Antibody variants against a stress-response A/B barrel protein

The target is a stress-response A/B barrel domain-containing protein from leotiomyceta, possibly a single domain of it: MPITRVTMFKIPDPEHQKQVLEKYKSLAKEAMKDGKLYILSLTAGRPHDDPRRKGYTVTAISRFASMEDMQYYDSQCAAHASLKQFVGPLKEDVMTVFFEADVEA

The starting binder is an antibody Fv with heavy and light variable domains: VH: QVQLQQSGPRLVRPSQTLSLTCAISGDSITSKDSIWNWIRQSPSRGLEWLGYTYAGGFVGNDYAVSVKSRITVNPDTSRNQFTLQLNSVTPEDTALYYCARYHVSGGFDYWGQGTLVTVSS VL: QSALTQPASVSGSPGQSITISCTGTSSDASGSGGISWYQQHPDKAPKVLLYYDNKRASGVSSRFSGSKSGNTASLTISGLQAEDQADYHCSSDPSYDPPVFGGGTKLTVL

The predicted pose of the binder on its target:
């Protein structure tokens, strides 16, 4: 079952927001499992300035073929580790959820 | 070859500031894949991470909650080094202090030689 | 982040295999970039053995291996040798949260 993952960051500095998006672009091209690309899709952007965003300023949505691939992304992917290390000092908050789609239209 | 060379005083009086320097050779402090850490070790607490600096395009820091109000870690890109300043020290800050690189493809793979700092009157 | 728990000591005989555990809370297992392992001989700085749970650092013997199940990581040393007598530390990798070290395990080779 495919896994959808959503991560949102509170990153207050707009220049840092741009830099994090650049890291996601590199991540999408560089993330490998057993020498092969394994992320089915990755979309990242800056939520529009709307009070409902609750201060979250960068969002990434990624999809994986399995829970195993998502768990590899979490703990063993060097490209993802580089992004997390980059974001750590820049963010004030982060939330991550992941799920199998109960609804697909 | 990456090497981390520590320097700084070994004896500090209570209430003063502990200052240590870590000079980097064989790598750049501006590496985008590295963070530059201070870690201390004592018999009572084992290894204790204190804080890091990242200087790979911007300067960012993070610090352990236990020392956050007293610690500063600064990069010096012109000298390829970084510093620890720990204010208002007490005898509880007596420890062996290490600097260490954390690299995304190697963990804490290079460590300084260690500096035993004694806080005593 | 919560502490990482390691046994205070373990022992083994030459030629045997031993395993050292490193257990975090459920939050440690869900968001961390993985667990790394360090060997420390007396009066020496720690030396990285493994990172990302099971990847060996350059120059590290294949006698050292790692695994992770749930919130428990394990370091296994096979074919135990006298020079393996040392302290062993686990650490969470820096990620969105700062790294945390475990309390350390003293390995005695009998």
């Amino acid at each position: 079952m495919p896994i959808t993952r959503v991560t949102m960051f509170k990153i207050p500095d707009p220049e840092h927001q741009k830099q994090v998006l650049e890291k996601y672009k590199s991540l999408a091209k560089e993330a490998m499992k057993d020498g092969k690309l394994y992320i089915l899709s990755l979309t990242a952007g800056r939520p529009h300035d709307d009070p409902r965003r609750k201060g979250y300023t960068v969002t990434a949505i990624s999809r994986f073929a399995s829970m195993e691939d998502m768990q590899y992304y979490d703990s063993q992917c060097a490209a993802h580790a580089s992004l997390k290390q980059f974001v750590g000092p820049l963010k004030e908050d982060v939330m991550t959820v992941f799920f199998e789609a109960d609804v697909e239209a | 070859q990456v090497q981390l060379q520590q320097s700084g005083p070994r004896l500090v009086r209570p209430s003063q500031t502990l200052s240590l320097t870590c000079a980097i050779s064989g790598d750049s402090i501006t590496s985008k894949d590295s963070i530059w850490n201070w870690i201390r070790q004592s018999p009572s607490r084992g290894l204790e991470w204190l804080g890091y600096t990242y200087a790979g395009g911007f300067v960012g820091n993070d610090y352990a909650v236990s020392v956050k109000s007293r610690i500063t870690v600064n990069p010096d890109t012109s000298r390829n080094q970084f510093t620890l300043q720990l204010n208002s020290v007490t005898p509880e800050d007596t420890a062996l202090y290490y600097c260490a690189r954390y690299h995304v493809s190697g963990g804490f793979d290079y460590w300084g030689q260690g500096t035993l700092v004694t806080v005593s009157s | 982040q919560s502490a990482l728990t390691q046994p205070a000591s373990v022992s083994g005989s030459p030629g045997q295999s031993i395993t050292i555990s490193c257990t975090g809370t459920s939050s440690d297992a869900s968001g961390s970039g993985g667990i790394s392992w360090y060997q420390q001989h007396p009066d020496k700085a720690p030396k990285v053995l493994l990172y990302y749970d099971n990847k060996r650092a350059s120059g590290v013997s294949s006698r050292f291996s790692g695994s992770k199940s749930g919130n428990t990581a394990s370091l296994t040393i096979s074919g135990l040798q006298a020079e393996d007598q040392a302290d062993y530390h686990c650490s969470s990798d820096p990620s969105y949260d700062p790294p945390v070290f475990g309390g350390g395990t003293k390995l005695t080779v009998l």

The site is mostly helical. It centres on target residues Asp74 to Lys91, joined by helix residues such as His16 and the strand residues Phe9 and Val94. Numbering is sequential along each chain and follows no antibody scheme. Binder residues are marked heavy or light, and all others belong to the target.

Every structure and change in binding described here is a computed prediction, and none is a measurement. Each candidate is built on, and compared with, the template: the best design so far, initially the starting Fv.

1. What happens when heavy I35T is paired with light Y96E? The candidate is predicted to bind far worse, and the template stays. In the template, heavy Ile35 in CDR-H1 rests against Gln85, while light Tyr96 in CDR-L3 lies against Phe9, Lys84, Val87 and Val94 and makes a backbone hydrogen bond to Lys91. Both substitutions remove nonpolar surface, a plausible cause, but the candidate cannot be placed reliably on the target and their effects are not separated here.

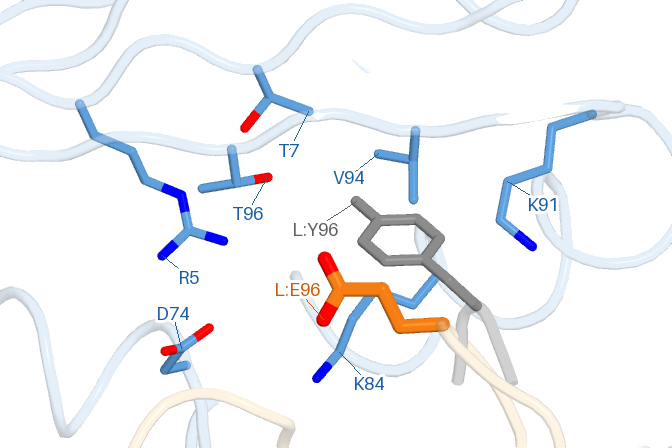
Light Y96E is shown near target Lys84, Lys91 and Val94, with the old side chain gray, the new one orange and target residues blue. Each close-up shows one of several predicted models, with close polar atoms joined by dashes; the text counts only contacts that most of the models share.

2. How does heavy D33T fare? It is a poorer predicted binder than the template and is dropped. Heavy Asp33 in CDR-H1 hydrogen-bonds to Ser82. Threonine may lack the reach or charge to replace a carboxylate there, although the new binding arrangement is too uncertain to confirm this.

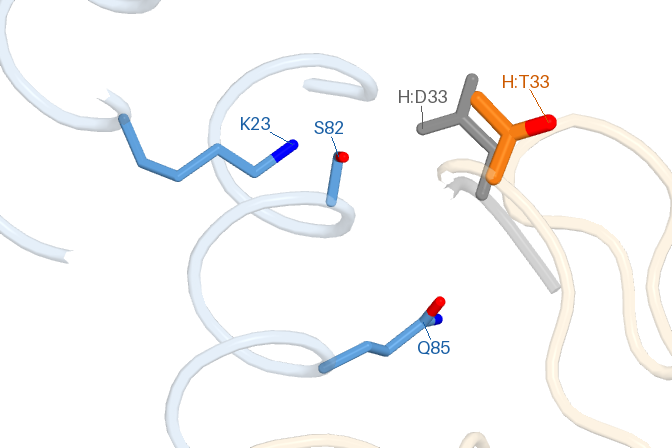
Heavy D33T is shown with target Lys23, Ser82 and Gln85.

3. What does heavy V104H do in CDR-H3? It is predicted to weaken binding, so the valine stays. Heavy Val104 fits against Ala81, Ser82 and Gln85 on the helix surface. A larger, more polar ring probably suits this close approach less well, but no dependable structure shows where it would go.

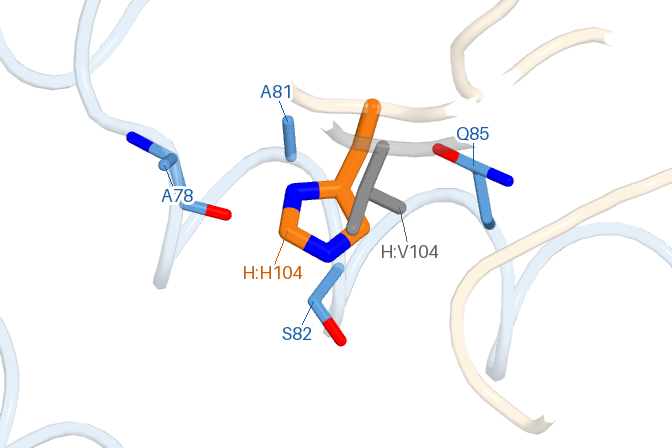
Heavy V104H appears beside target Ala78, Ala81, Ser82 and Gln85.

4. Does heavy Y54I make a difference? It scores far below the template and is set aside. Heavy Tyr54 in CDR-H2 leans on Phe86, pairing aromatic side chains. The candidate's contacts are unresolved, but a branched isoleucine may be a poor substitute for a flat ring, either against the target or in supporting the loop.

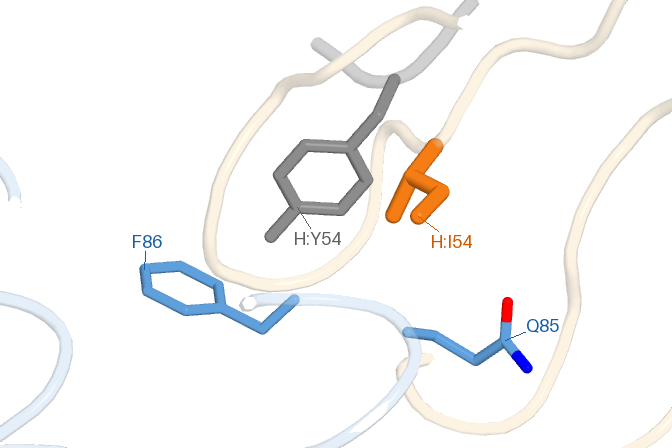
Heavy Y54I is drawn with target Gln85 and Phe86.

5. What follows from light Y96R? Binding is predicted to be far worse, and the template is unchanged. The light Tyr96 ring sits among Phe9, Val87, Val94 and Lys84. Arginine would bring a positive charge into that largely nonpolar patch, close to target lysines, which may explain why no convincing complex emerges.

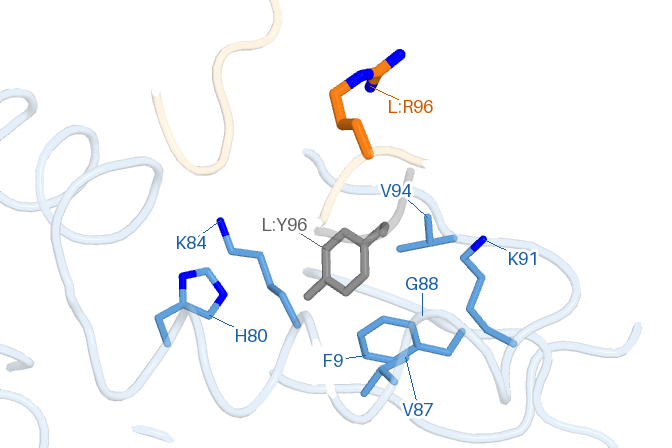
Light Y96R, laid onto the earlier design's pose, is shown with target Phe9, Lys84, Val87 and Val94.

6. How do heavy I35L and heavy Y54F perform together? They are predicted to be tolerated, scoring about level with the template, which stays. Heavy Leu35 keeps the packing against Gln85, and heavy Tyr102 now joins it. Heavy Phe54 has no consistent target contact, whereas the tyrosine meets Phe86. Losing that contact therefore seems insufficient to explain heavy Y54I, and the ring may also help shape the loop.

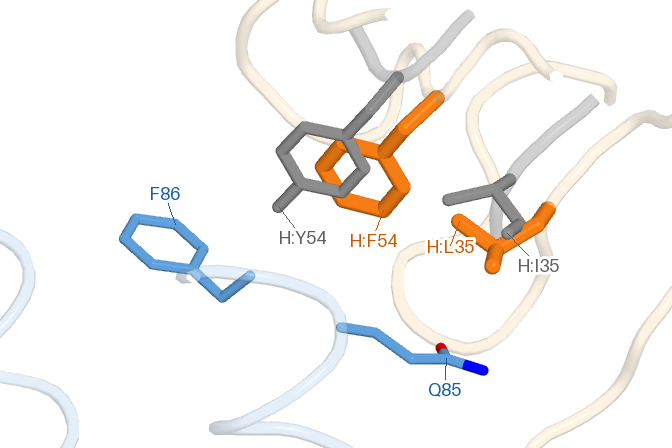
Heavy I35L and heavy Y54F are shown with target Gln85 and Phe86.

7. Where does light Y96W rank? It scores about the same as the template and is not adopted. Like the tyrosine, light Trp96 lies against Phe9, Lys84, Val87 and Val94 and keeps the backbone hydrogen bond to Lys91. Elsewhere, heavy Ser34 gains a backbone hydrogen bond to Gln85, and light Tyr52 loses contact with Ala81. The patch appears to accept either aromatic side chain.

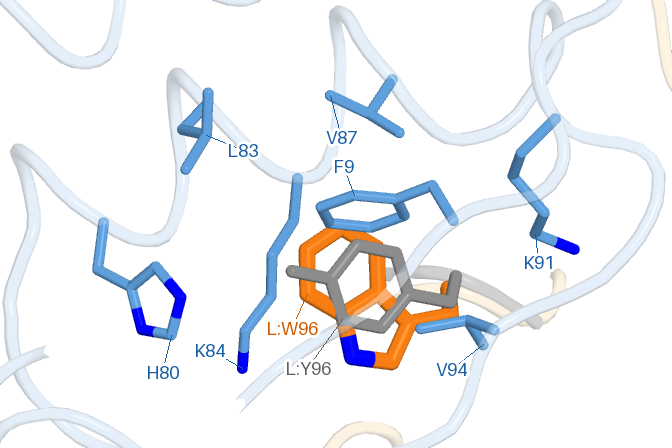
Light Y96W appears among target Phe9, Lys84, Val87, Lys91 and Val94.

8. What is the effect of light S95G? It is predicted to strengthen binding, and this candidate becomes the template. Light Ser95 presses against Lys84, whereas glycine only grazes Lys84 and Gly88. Its neighbour, light Tyr96, gains a hydrogen bond to His80 and packing against Leu83, while light Tyr52 loses Ala78. Removing the side chain may give CDR-L3 the room or flexibility to seat its ring better.

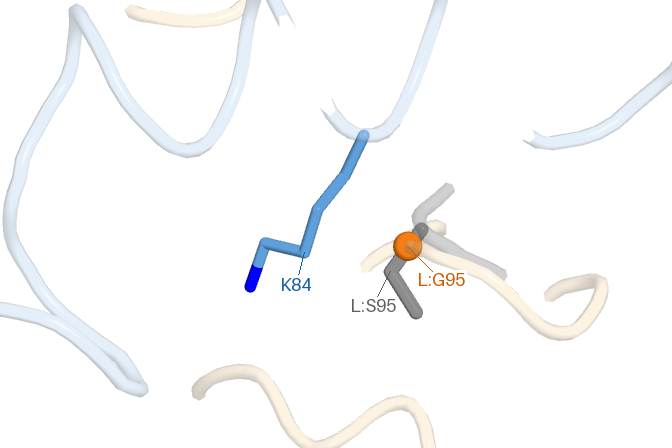
Light S95G is drawn beside target Lys84.

9. What comes of combining light G33D with light Y96E? The result is a far poorer predicted binder and is dropped. Light Gly33 in CDR-L1 skims Asp74, Ser75 and Lys84, so an aspartate could be repelled by Asp74. Glutamate meanwhile removes the light Tyr96 ring from its nonpolar patch. The new contacts cannot be trusted, and the share due to light G33D is unknown.

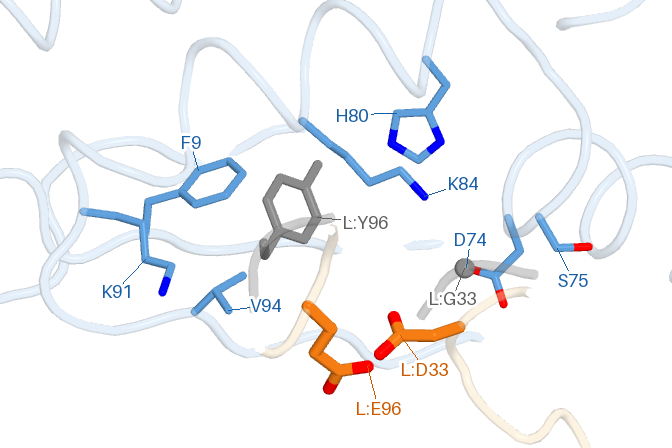
Light Y96E and light G33D, laid onto the earlier design's pose, are shown with target Phe9, Asp74, Ser75 and Lys84.

10. How does the template respond to light S32Y with light D97Q? The pair is predicted to be severely damaging, and neither is kept. In the template, light Ser32 makes a backbone hydrogen bond to Lys84, and light Asp97 forms a salt bridge with Lys91. Tyrosine may crowd CDR-L1, and neutral glutamine cannot form the bridge. Either could matter, as the candidate has no well-defined placement.

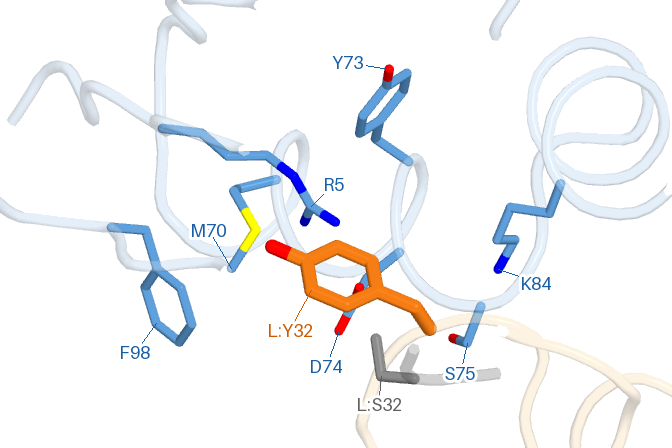
Light S32Y, laid onto the earlier design's pose, is shown near target Tyr73, Asp74, Ser75 and Lys84.

11. What does light Y96E do alone? It scores far below the template, so the tyrosine remains. No reliable complex is obtained, but glutamate is unlikely to replace the ring's packing against Phe9, Leu83, Lys84, Val87 and Val94, even with lysines nearby. This substitution could by itself account for candidates 1 and 9. With arginine also costly and tryptophan tolerated, the position seems to need an uncharged ring.

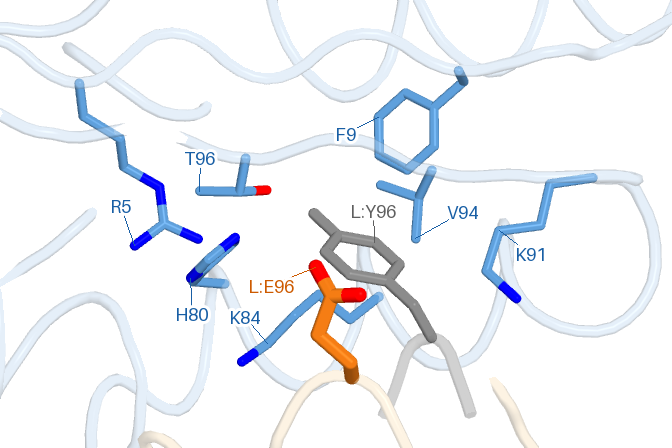
Light Y96E is drawn with target Phe9, His80, Lys84, Lys91 and Val94.

12. Does light S30Q change anything? Predicted binding is essentially unchanged, and the template stays. Light Ser30 in CDR-L1 has no lasting contact with the target, and the longer glutamine only brushes Asp74. The position probably lies too near the rim for this exchange to matter.

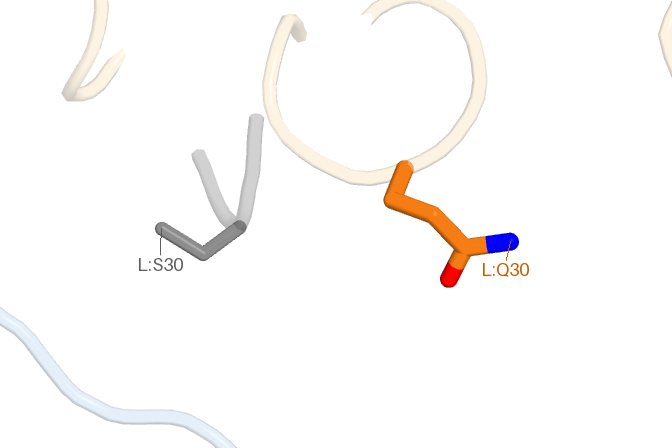
Light S30Q is shown with the old binder laid onto the new pose and no target residue close enough to draw.

13. What about light S30G together with light N54D? They are predicted to be tolerated, with no clear gain, and are not carried forward. Light Gly30 makes glancing contact with Arg5, Asp74, Lys84 and Thr96, and light Ala29 gains a backbone hydrogen bond to target Thr96. In CDR-L2, light Asp54 hydrogen-bonds to Gln76 as the asparagine does, presumably because both offer an oxygen at a similar reach.

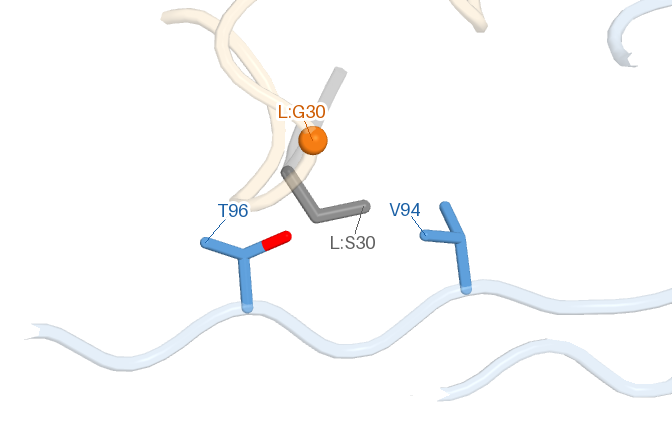
Light S30G appears with target Val94 and Thr96.

14. How does light G34T compare? It scores roughly level with the template and does not replace it. Light Gly34 hardly reaches Ser75, while threonine rests against it. Heavy Lys32 gains a backbone hydrogen bond to Ser82, and light Lys55 bonds to the backbone of Gln76. However, light Asn54 loses its bond to Gln76, and light Tyr96 loses His80 and Leu83, so gains and losses may cancel.

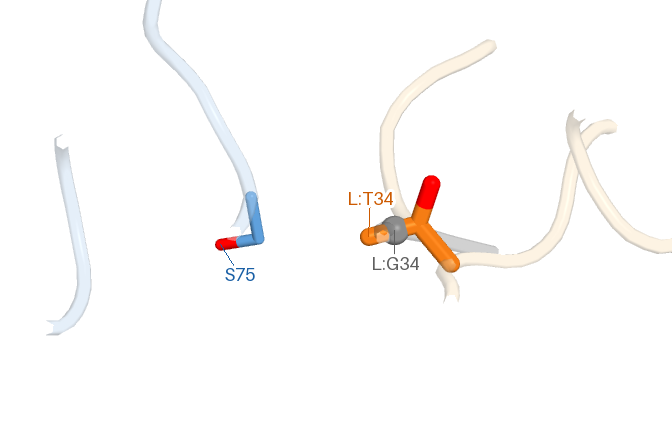
Light G34T is shown next to target Ser75.

15. What results from heavy F58V? The candidate is a better predicted binder and becomes the template. Heavy Phe58 in CDR-H2 lies against Phe86, Pro89 and Leu90, whereas valine meets His16 and Leu90. Heavy Lys32 gains a backbone hydrogen bond to Ser82 and heavy Tyr54 reaches Gln85, although light Tyr96 loses its bond to His80. A smaller nonpolar side chain may let the heavy loops settle better against the helix.

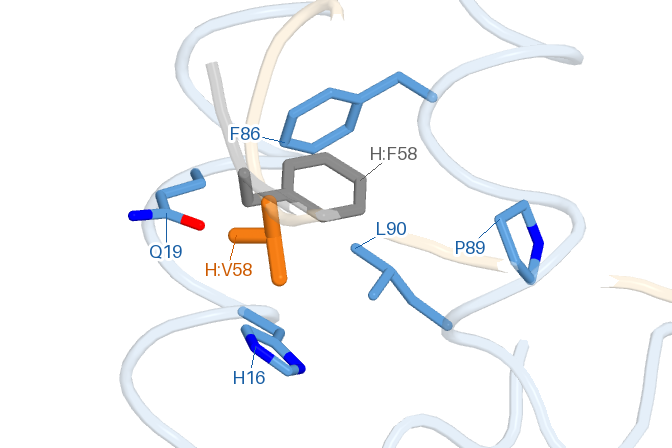
Heavy F58V is drawn with target His16, Gln19, Phe86, Pro89 and Leu90.

16. How do heavy S105E and light D53N fare as a pair? They are predicted to be advantageous, and both enter the template. Heavy Ser105 in CDR-H3 only grazes Ala78, while glutamate packs against it, as heavy Val104 now does too. Light residue 53 just brushes Ser75 before and after. The longer heavy side chain may add useful surface, or removing a light-chain charge may help, but neither substitution is tested alone.

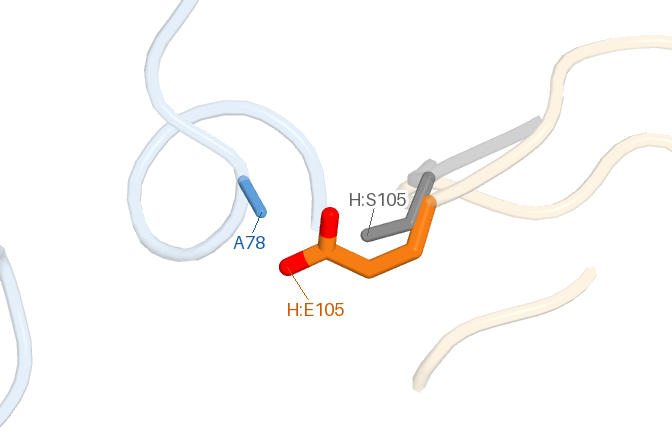
Heavy S105E appears beside target Ala78.

17. What happens with heavy E105R and light S32D? The candidate is predicted to bind about as well as the template, which stays. Heavy Arg105 rests on Ala78 as glutamate does, hinting that length matters more than charge there. Light Asp32 keeps the serine's backbone hydrogen bond to Lys84 and adds a salt bridge to it. The contacts do not explain the lack of gain, and the substitutions could offset each other.

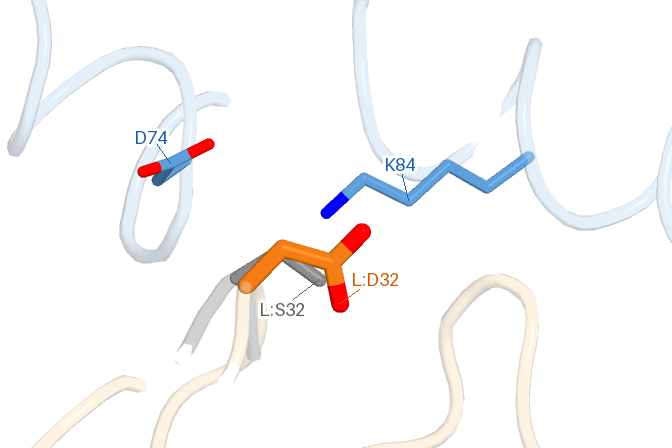
Light S32D is shown with target Asp74 and Lys84.

The best design overall is candidate 16, which carries heavy F58V, heavy S105E, light D53N and light S95G. It scores far above the start, and its interface is modelled with confidence. Its sequence is: VH: QVQLQQSGPRLVRPSQTLSLTCAISGDSITSKDSIWNWIRQSPSRGLEWLGYTYAGGVVGNDYAVSVKSRITVNPDTSRNQFTLQLNSVTPEDTALYYCARYHVEGGFDYWGQGTLVTVSS VL: QSALTQPASVSGSPGQSITISCTGTSSDASGSGGISWYQQHPDKAPKVLLYYNNKRASGVSSRFSGSKSGNTASLTISGLQAEDQADYHCSSDPGYDPPVFGGGTKLTVL

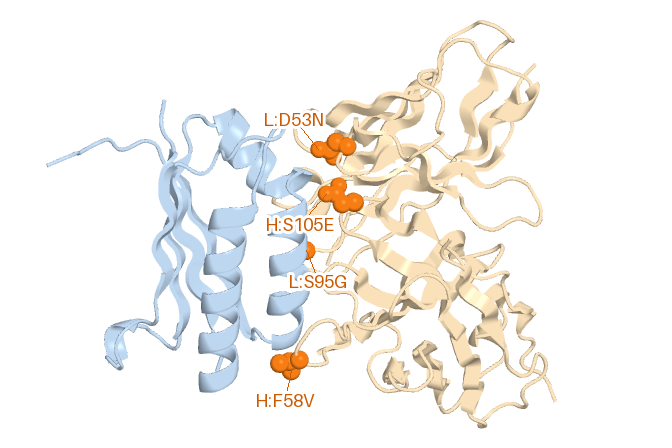
The whole final complex is shown with the target pale blue, the binder pale orange and the side chains that differ from the start as orange spheres.

The predictions favor a binder that sets an aromatic ring, tyrosine or tryptophan, at light 96 against target Phe9, Lys84, Val87 and Val94, with glycine beside it at light 95. Around this, the best design has a small residue at light 32 bonding through the backbone to Lys84, and light Tyr52 and light Asn54 engaging Gln76.

Along the helix, the predictions favor heavy Asp33 for Ser82, an aliphatic residue at heavy 35 for Gln85, an aromatic ring at heavy 54 near Phe86, and compact valines at heavy 58, facing His16 and Leu90, and heavy 104, facing Ala78 and Ala81. A long side chain at heavy 105 and asparagine at light 53 are supported only in combination.

They argue most strongly against a charge of either sign at light 96, isoleucine at heavy 54, and the pairing of light S32Y with light D97Q. Threonine at heavy 33 and histidine at heavy 104 carry smaller predicted costs and are also best avoided.